Shaping a minibinder against a YdhG-like protein

How can a small helical protein grip a surface made of strands and loops, where oily rings lie beside positive charges and exposed backbone? It must cover the rings without crowding them, while leaving nearby polar groups a partner or access to water. That is the problem posed by this site on a YdhG-like domain-containing protein from the Parcubacteria group.

The target sequence: MRKPLTVSEYIAKAPQPAQAMLKKIRATIRAAAPKAKEGISYGMPYYSYKGRLAYFAAFKDHVSYFAMPGHSIKKTLSSQINPYQTGKSTLQFPFGSAVPVALLKKIVKTRIKENLIKAEKK

The starting binder, 68 residues with three helices: DEYERRSRELFGEALDGNIYDEERRRLFREYMSAFERAAREGSSASDAERAEAFERLLDLADEYDAQQ

Here is the predicted structure of the unmutated complex.
Amino acid sequence: MRKPLTVSEYIAKAPQPAQAMLKKIRATIRAAAPKAKEGISYGMPYYSYKGRLAYFAAFKDHVSYFAMPGHSIKKTLSSQINPYQTGKSTLQFPFGSAVPVALLKKIVKTRIKENLIKAEKK
Amino acid sequence: DEYERRSRELFGEALDGNIYDEERRRLFREYMSAFERAAREGSSASDAERAEAFERLLDLADEYDAQQ
């Protein structure tokens, strides 16, 4: 099938070297954001709670995590994300490397706080 | 409408009728083209193209959020 309907299906169809990393990232997001909706958007796993939280996707030799840069993330986490950052809003995890679980939880929780603030301002 | 659905997922509903509509449509088309190429080819180059196209969409969404 050209596009998976669920994150479980996406992971099952991903390159085998990516599958453990994808499962770890999925579990990390779900633990940090238990109320988030999980689905597929733009052909990749997507999470939202009061706004967008995260996208991630498997590529040929790495997984990319699209962490939306916000003022809080830049202010408080920039030195921690720098080793993984390959673009303005993207972290890359080469196959075989460890997933930085604690950092990803911080990123997700920071996005939740930003989303809640935005929802109150309407 | 597929454009409206994707726009709401990334930008929320606050972008109605503003200058971002033209750029959003262009970036969505560029992403879809890059997505299809990456799915077909699976190369490092096509993977990079897809990621860069999506980053441009995210950059626009961040710019919009900063104006809220």

All structures and binding outcomes here are computed, and none has been tested by experiment. Each step mutates the binder and compares the result with the parent sequence, meaning the best design so far.

At the outset, the binder's third helix lies across the target's Tyr55, Phe59 and Phe66, with acidic residues near its end meeting the target's Arg52 and Lys118. All three helices contribute side chains around the target's Tyr42, which sits in a loop.

Suppose a colleague expects Leu57Phe to bind more poorly than the parent sequence. Does the prediction agree? Yes, and by a wide margin. The binder's Leu57, in the third helix, rests against the target's Tyr42, whereas the variant cannot be placed on the target with confidence. Pairing two aromatic rings sounds attractive, but a broad, rigid ring may not fit where a leucine does. The parent sequence stays.

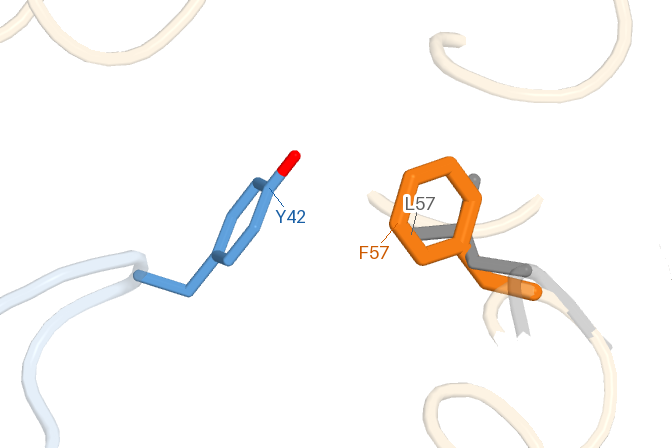
Leu57Phe beside the target's Tyr42, with the old side chain gray, the new one orange and target residues blue, as in the other close-ups. Only one of the repeated predictions is pictured each time, with dashes for its possible hydrogen bonds; some don't hold up in repeat predictions, and the text doesn't count them.

Does Asp47Arg improve binding? No, predicted binding falls sharply. Early in the third helix, the binder's Asp47 lies against the target's Phe59 and hydrogen bonds to the backbone of its Lys60. With arginine, no reliable complex emerges. A short carboxylate is well suited to accepting a bond from a backbone NH, while arginine is a long donor that would also bring positive charge near a lysine. Asp47 is kept.

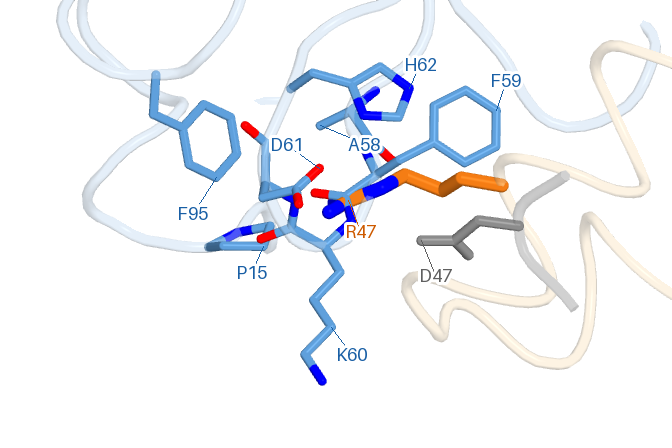
Asp47Arg laid onto the earlier pose, near the target's Phe59, Lys60, Asp61 and His62.

Is the combination of Leu58Phe, Asp59Glu and Gln68His a gain, a loss or neutral? It is a large predicted loss. In the third helix, the binder's Leu58 sits against the target's Phe66 and Met68, and Asp59 only grazes the target's Lys88. Gln68, at the binder's tail, has no lasting contact. The variant's placement is uncertain. Position 58 is the natural suspect because it is the most engaged, but this step cannot separate the mutations, and all are dropped.

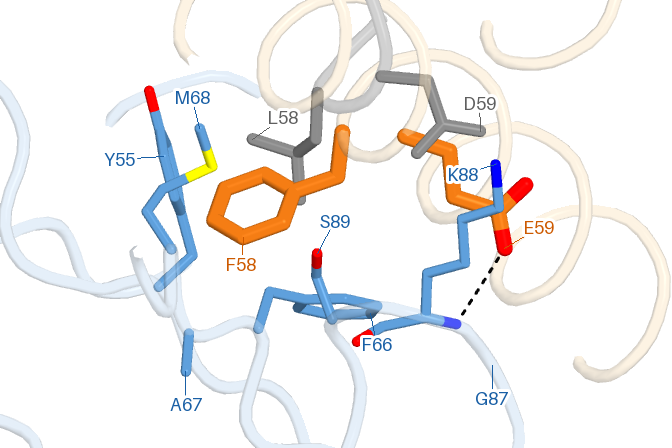
Leu58Phe and Asp59Glu with the target's Tyr55, Phe66, Met68 and Lys88.

Would the colleague be right that Leu58Asn weakens binding? Yes, the predicted weakening is severe. The leucine's contacts with the target's Phe66 and Met68 give way to a model with no dependable binding position. Asparagine has a similar branched outline, but its amide needs hydrogen bonds, which this greasy patch is probably ill equipped to supply. Leucine stays.

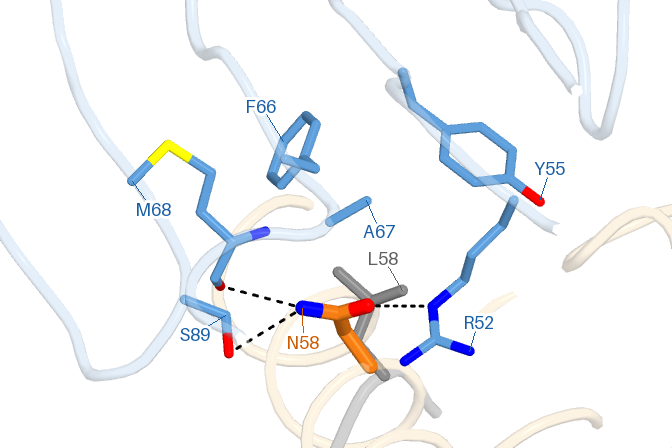
Leu58Asn among the target's Tyr55, Phe66, Ala67 and Met68.

Does Tyr31Arg make the binder hold on better? No, predicted binding stays about the same. The binder's Tyr31, in the second helix, touches the target's Tyr42 and hydrogen bonds to its backbone, while arginine makes no lasting contact. The binder's Met32 and Phe35 now meet Tyr42, which may compensate. Phe35 leaves the target's Gly43, however, and the binder's Ala61 loses a backbone hydrogen bond with the target's Arg52. With no net benefit, the parent sequence stands.

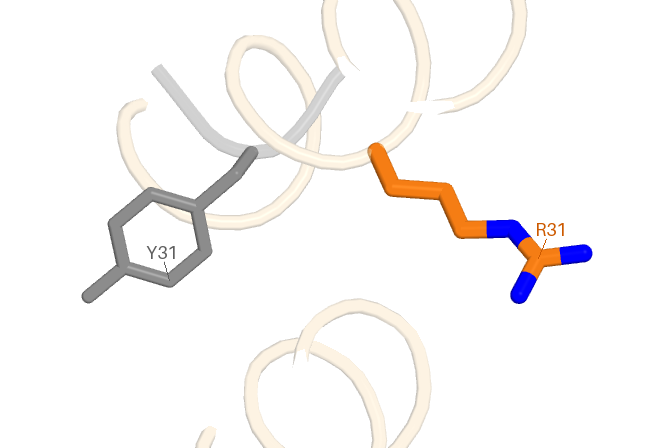
Tyr31Arg with the old binder laid onto the new pose, and no target residue close enough to draw.

How should Leu10Glu, Arg50Lys and Asp62Tyr together be classed? As a predicted loss. The binder's Leu10, in the first helix, contacts the target's Tyr42 and Tyr55 and makes a backbone hydrogen bond with its Arg52. In the third helix, Arg50 leans on the target's Phe59, and Asp62 forms a salt bridge with Arg52 while touching the target's Met68. The variant yields no trustworthy pose. Putting a charge among rings and removing a salt bridge could both be costly, but blame cannot be assigned, and the set is discarded.

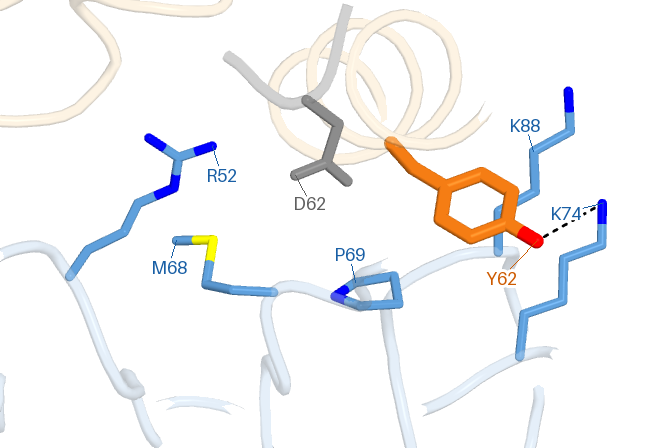
Asp62Tyr with the target's Arg52, Met68, Lys74 and Lys88.

Is the colleague justified in thinking that Tyr31Phe binds less well? Yes, it is predicted to be far weaker. Phenylalanine keeps the ring that lies against the target's Tyr42 but lacks the hydroxyl that can bond to its backbone, and the variant finds no convincing placement. It is tempting to call that bond essential, yet arginine gives it up at little cost. The contacts do not explain the difference, and Tyr31 remains.

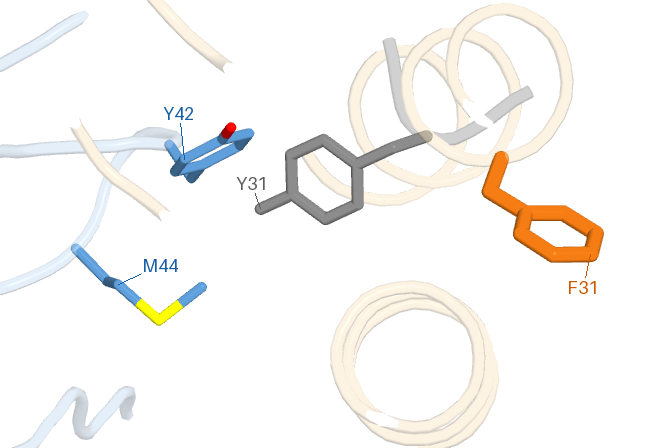
Tyr31Phe laid onto the earlier pose, beside the target's Tyr42 and Met44.

Does Leu58Met strengthen binding? No, binding is predicted to be weaker. Methionine contacts the target's Tyr55 in place of Phe66 and Met68. Elsewhere, the binder's Met32 and Phe35 reach the target's Tyr42 and Ala51 reaches its Phe59, but Tyr31 loses its hold on Tyr42 and Phe35 leaves Gly43. Methionine fares less badly than asparagine, which suggests that oiliness helps here and that leucine's shape matters too. It is not adopted.

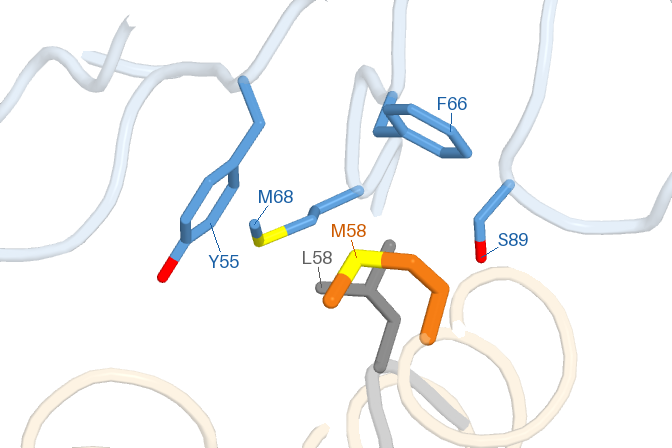
Leu58Met with the target's Tyr55, Phe66, Met68 and Ser89.

Gain, loss or neutral: which describes Ala51Ile? A predicted gain. The binder's Ala51, in the third helix, touches only the target's Phe66, while isoleucine reaches both Phe59 and Phe66. The larger hydrocarbon probably fills spare room between the rings, enough to outweigh the loss of the backbone hydrogen bond between the binder's Ala61 and the target's Arg52. Ala51Ile enters the parent sequence.

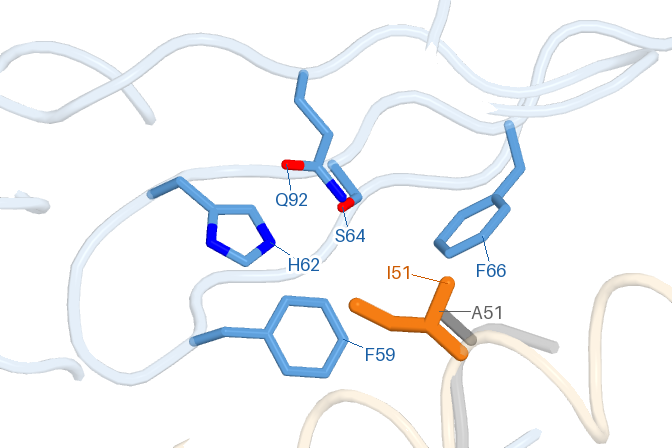
Ala51Ile among the target's Phe59, His62, Ser64 and Phe66.

Our colleague thinks Arg50Asn binds more poorly than this new parent sequence. Is that so? Yes, much more poorly in the prediction. In the current parent, the binder's Arg50 lies against the target's Phe59 and also hydrogen bonds to the backbone of its Tyr42 and Gly43. Asparagine leaves the binding position unresolved. It can donate hydrogen bonds too, but is probably too short to span ring and loop. Arginine is retained.

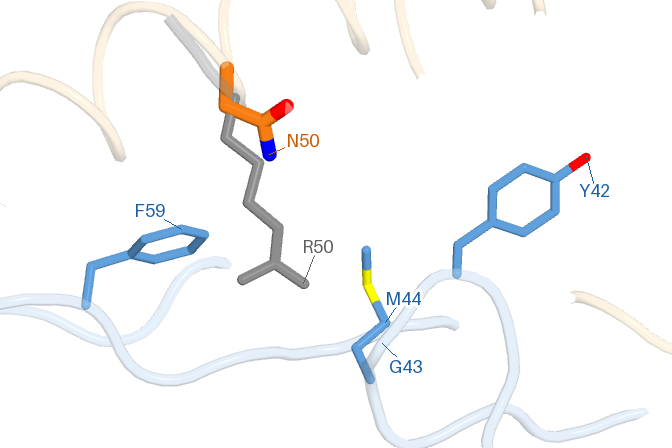
Arg50Asn laid onto the earlier pose, near the target's Tyr42, Gly43, Met44 and Phe59.

Does Phe54Gln help binding? No, the prediction is far worse. The binder's Phe54 projects from the middle of the third helix into a cluster formed by the target's Tyr42, Met44, Tyr55 and Phe66. With glutamine, the complex cannot be modelled reliably. A flexible amide seems a poor substitute for a flat nonpolar ring at the center of the interface, so Phe54 stays.

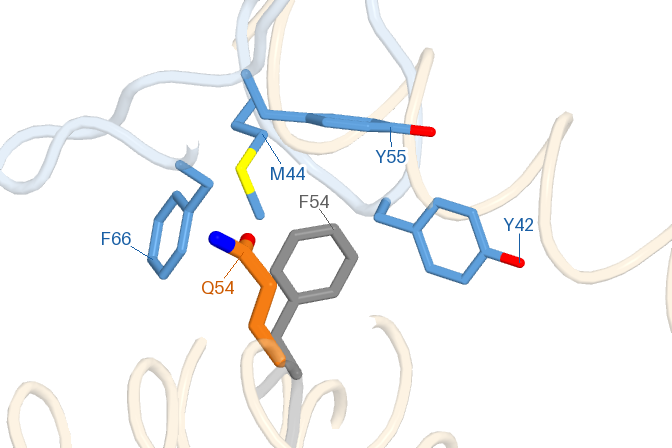
Phe54Gln laid onto the earlier pose, among the target's Tyr42, Met44, Tyr55 and Phe66.

Does Leu57Tyr count as a gain, a loss or neither? It is a predicted loss. Tyrosine keeps the leucine's contact with the target's Tyr42 and adds a hydrogen bond to it, but the binder shifts. Its Phe11 and Leu15 now touch Tyr42, and its Asp62 pairs with the target's Arg111. In exchange, the binder's Arg6 loses its grip on Tyr42 and Glu9 loses its hydrogen bond to the target's Ser41. Together with the phenylalanine result, this suggests that a ring at position 57 is too bulky for the original arrangement. Leucine is kept.

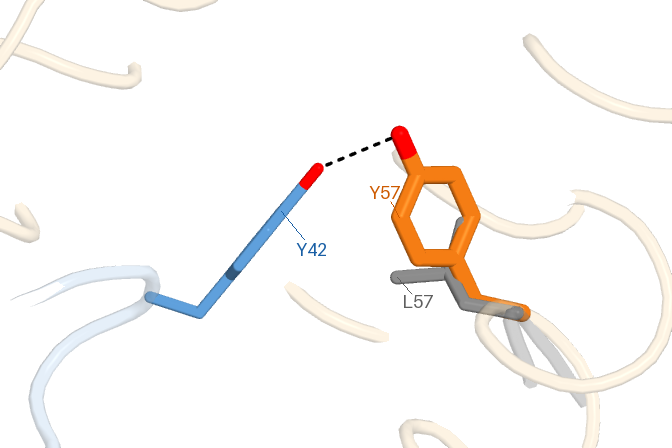
Leu57Tyr beside the target's Tyr42.

Would the colleague be correct that Leu58Phe alone lowers binding? Yes, predicted binding drops steeply. Where leucine fits against the target's Phe66 and Met68, the ring gives no credible pose, perhaps through crowding. This mutation could therefore account for the earlier combined loss that included it, although the parent sequence has since acquired Ile51. It is rejected.

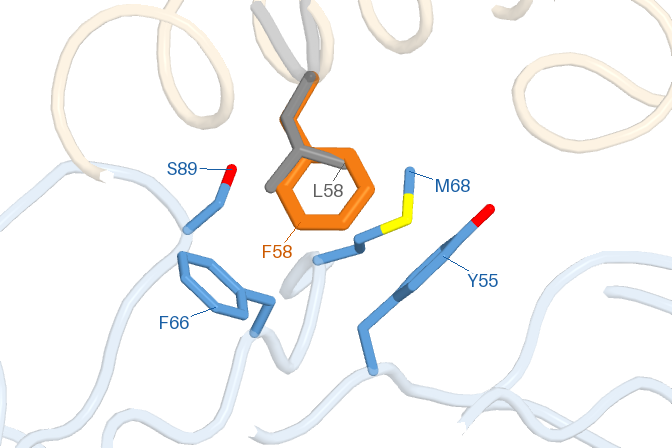
Leu58Phe with the target's Tyr55, Phe66, Met68 and Ser89.

Do Glu55Gln, Ala61Lys and Asp65Glu together raise binding? No, they are predicted to lower it greatly. All lie in the third helix, where Glu55 hydrogen bonds to the target's Thr90, Ala61 brushes its Arg52, and Asp65 forms salt bridges with Arg52 and Lys118. The variant has no well-defined place on the target. Removing an acid and adding a lysine may suit this positively charged region badly, but no mutation is isolated. None is carried forward.

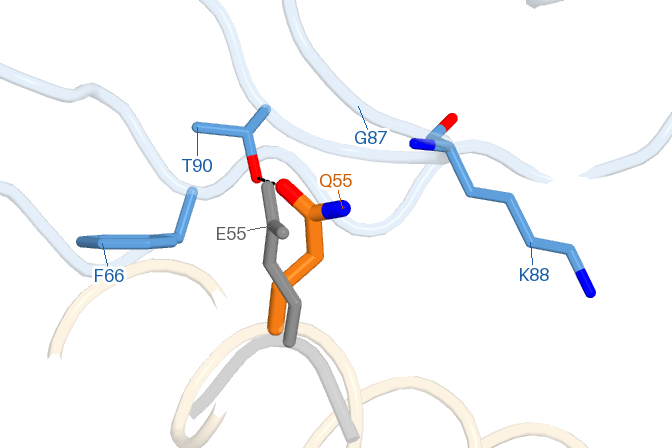
Glu55Gln with the target's Phe66, Gly87, Lys88 and Thr90.

Where does Gly42Gln fall among gain, loss and neutral? It is predicted to be neutral. The binder's Gly42, in the loop before the third helix, has only a glancing contact with the target's Lys60, and glutamine makes no persistent one. This position appears too peripheral for the change to matter, and the parent sequence is unchanged.

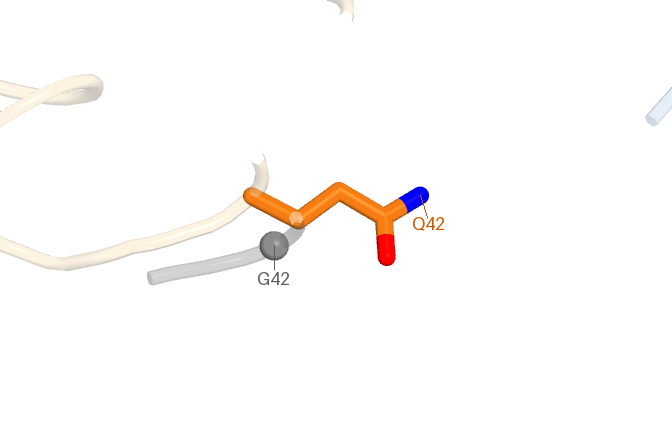
Gly42Gln, with no target residue close enough to draw.

Is it true, as the colleague supposes, that Arg6Tyr binds more poorly? No, it is predicted to bind more strongly. In the first helix, the binder's Arg6 touches the target's Tyr42 and makes a backbone hydrogen bond with it. Tyrosine preserves both interactions, rests on the target's Ser41 and hydrogen bonds to its Lys3. The binder's Glu2 also gains a salt bridge with Lys3, and its Arg5 bonds to the backbone of the target's Ile40. In the starting design Arg6 sits close to Lys3, so relief of charge repulsion plausibly contributes. Arg6Tyr joins the parent sequence.

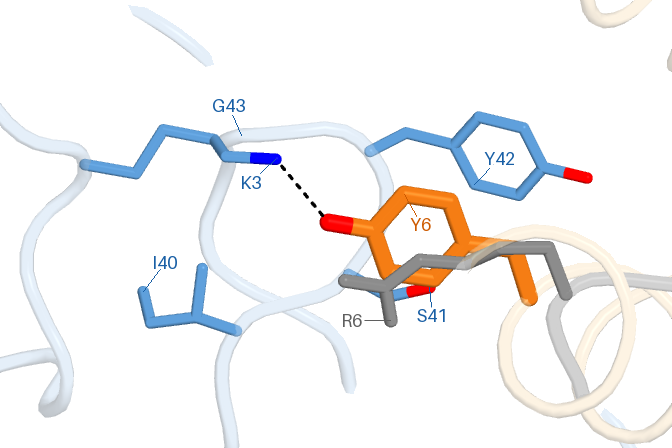
Arg6Tyr with the target's Lys3, Ile40, Ser41 and Tyr42.

Does Asp47His give tighter binding? No, predicted binding is much weaker. Histidine still touches the target's Phe59, but the hydrogen bond to the Lys60 backbone disappears, and the binder's Phe35 loses a contact that it makes with the target's Lys3 in the parent. Both this and the arginine result are consistent with a need for a small, negatively charged acceptor. Asp47 stays.

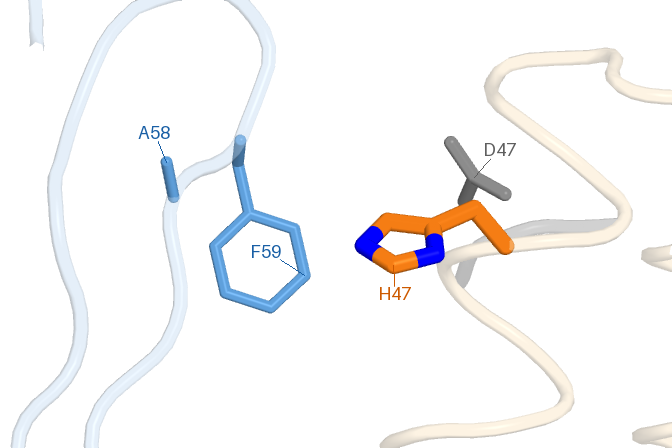
Asp47His beside the target's Ala58 and Phe59, with the old binder laid onto the new pose.

Should Phe35Tyr be called a gain, a loss or neutral? The prediction makes it a gain. At this position in the second helix, both rings lie against the target's Lys3 and Gly43. A hydroxyl may be more comfortable beside a lysine, but no new hydrogen bond appears, and the contacts leave the improvement unexplained. Phe35Tyr is carried forward.

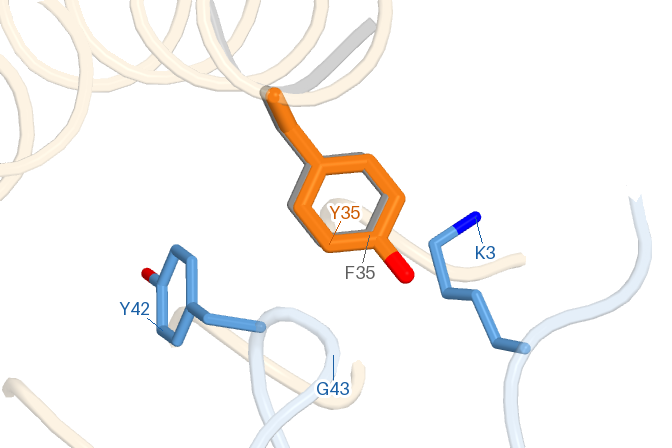
Phe35Tyr with the target's Lys3, Tyr42 and Gly43.

Is the colleague right that Ser7Gly, Glu9Asp and Arg24Tyr together weaken binding? No, the predicted binding is stronger. In the first helix, position 7 only skims the target's Tyr42 as either residue. Asp9 keeps the glutamate's hydrogen bond to the target's Ser41 and its packing and backbone bond with Tyr46, and now also packs against Ser41. In the second helix, Arg24 has no stable contact, whereas Tyr24 hydrogen bonds to Tyr42, and the binder's Phe28 regains contact with that ring. Fuller enclosure of Tyr42 may explain the gain, but the credit belongs to the set, which is kept whole.

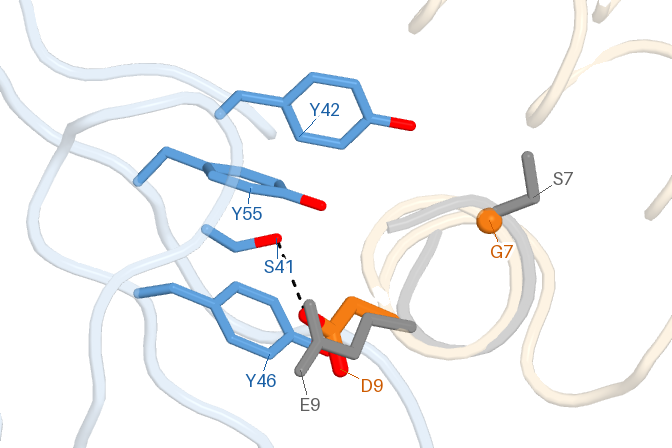
Glu9Asp and Ser7Gly with the target's Ser41, Tyr42, Tyr46 and Tyr55.

The best design overall thus carries Arg6Tyr, Ser7Gly, Glu9Asp, Arg24Tyr, Phe35Tyr and Ala51Ile. It is predicted to bind far better than the starting binder, and its interface is modelled with confidence.

The final sequence: DEYERYGRDLFGEALDGNIYDEEYRRLFREYMSAYERAAREGSSASDAERIEAFERLLDLADEYDAQQ

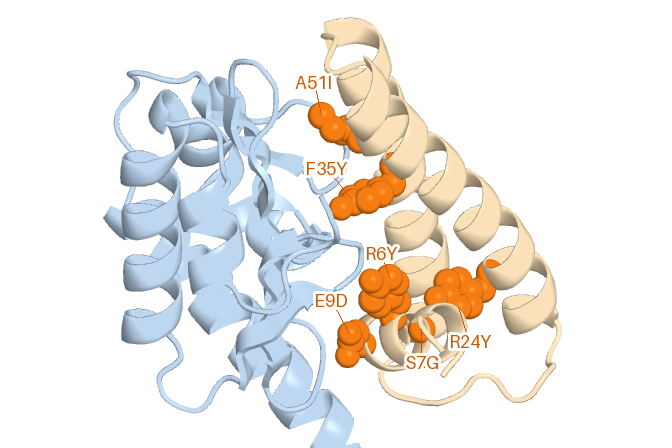
The whole final complex, with the target pale blue, the binder pale orange and the side chains that differ from the start as orange spheres.

What does this target want from a binder? The predictions favor a closely fitted nonpolar face on the third helix: Phe54 in the target's central cluster, Ile51 against its Phe59 and Phe66, and leucines at 57 and 58. Around the target's Tyr42 loop, they favor tyrosines at binder positions 6 and 35, with Leu10, Tyr24, Phe28 and Tyr31 completing the enclosure, though these are less firmly established as requirements.

Among polar residues, the predictions favor the binder's short Asp47 at the target's Lys60 backbone and its long Arg50 beside Phe59. The best model also keeps Glu55 at the target's Thr90, and Asp62 and Asp65 facing its Arg52 and Lys118 region, although those acids are tested only in groups. The changes predicted to be worth avoiding are rings at binder positions 57 and 58, amides at 50, 54 and 58, methionine at 58, phenylalanine at 31, and arginine or histidine at 47.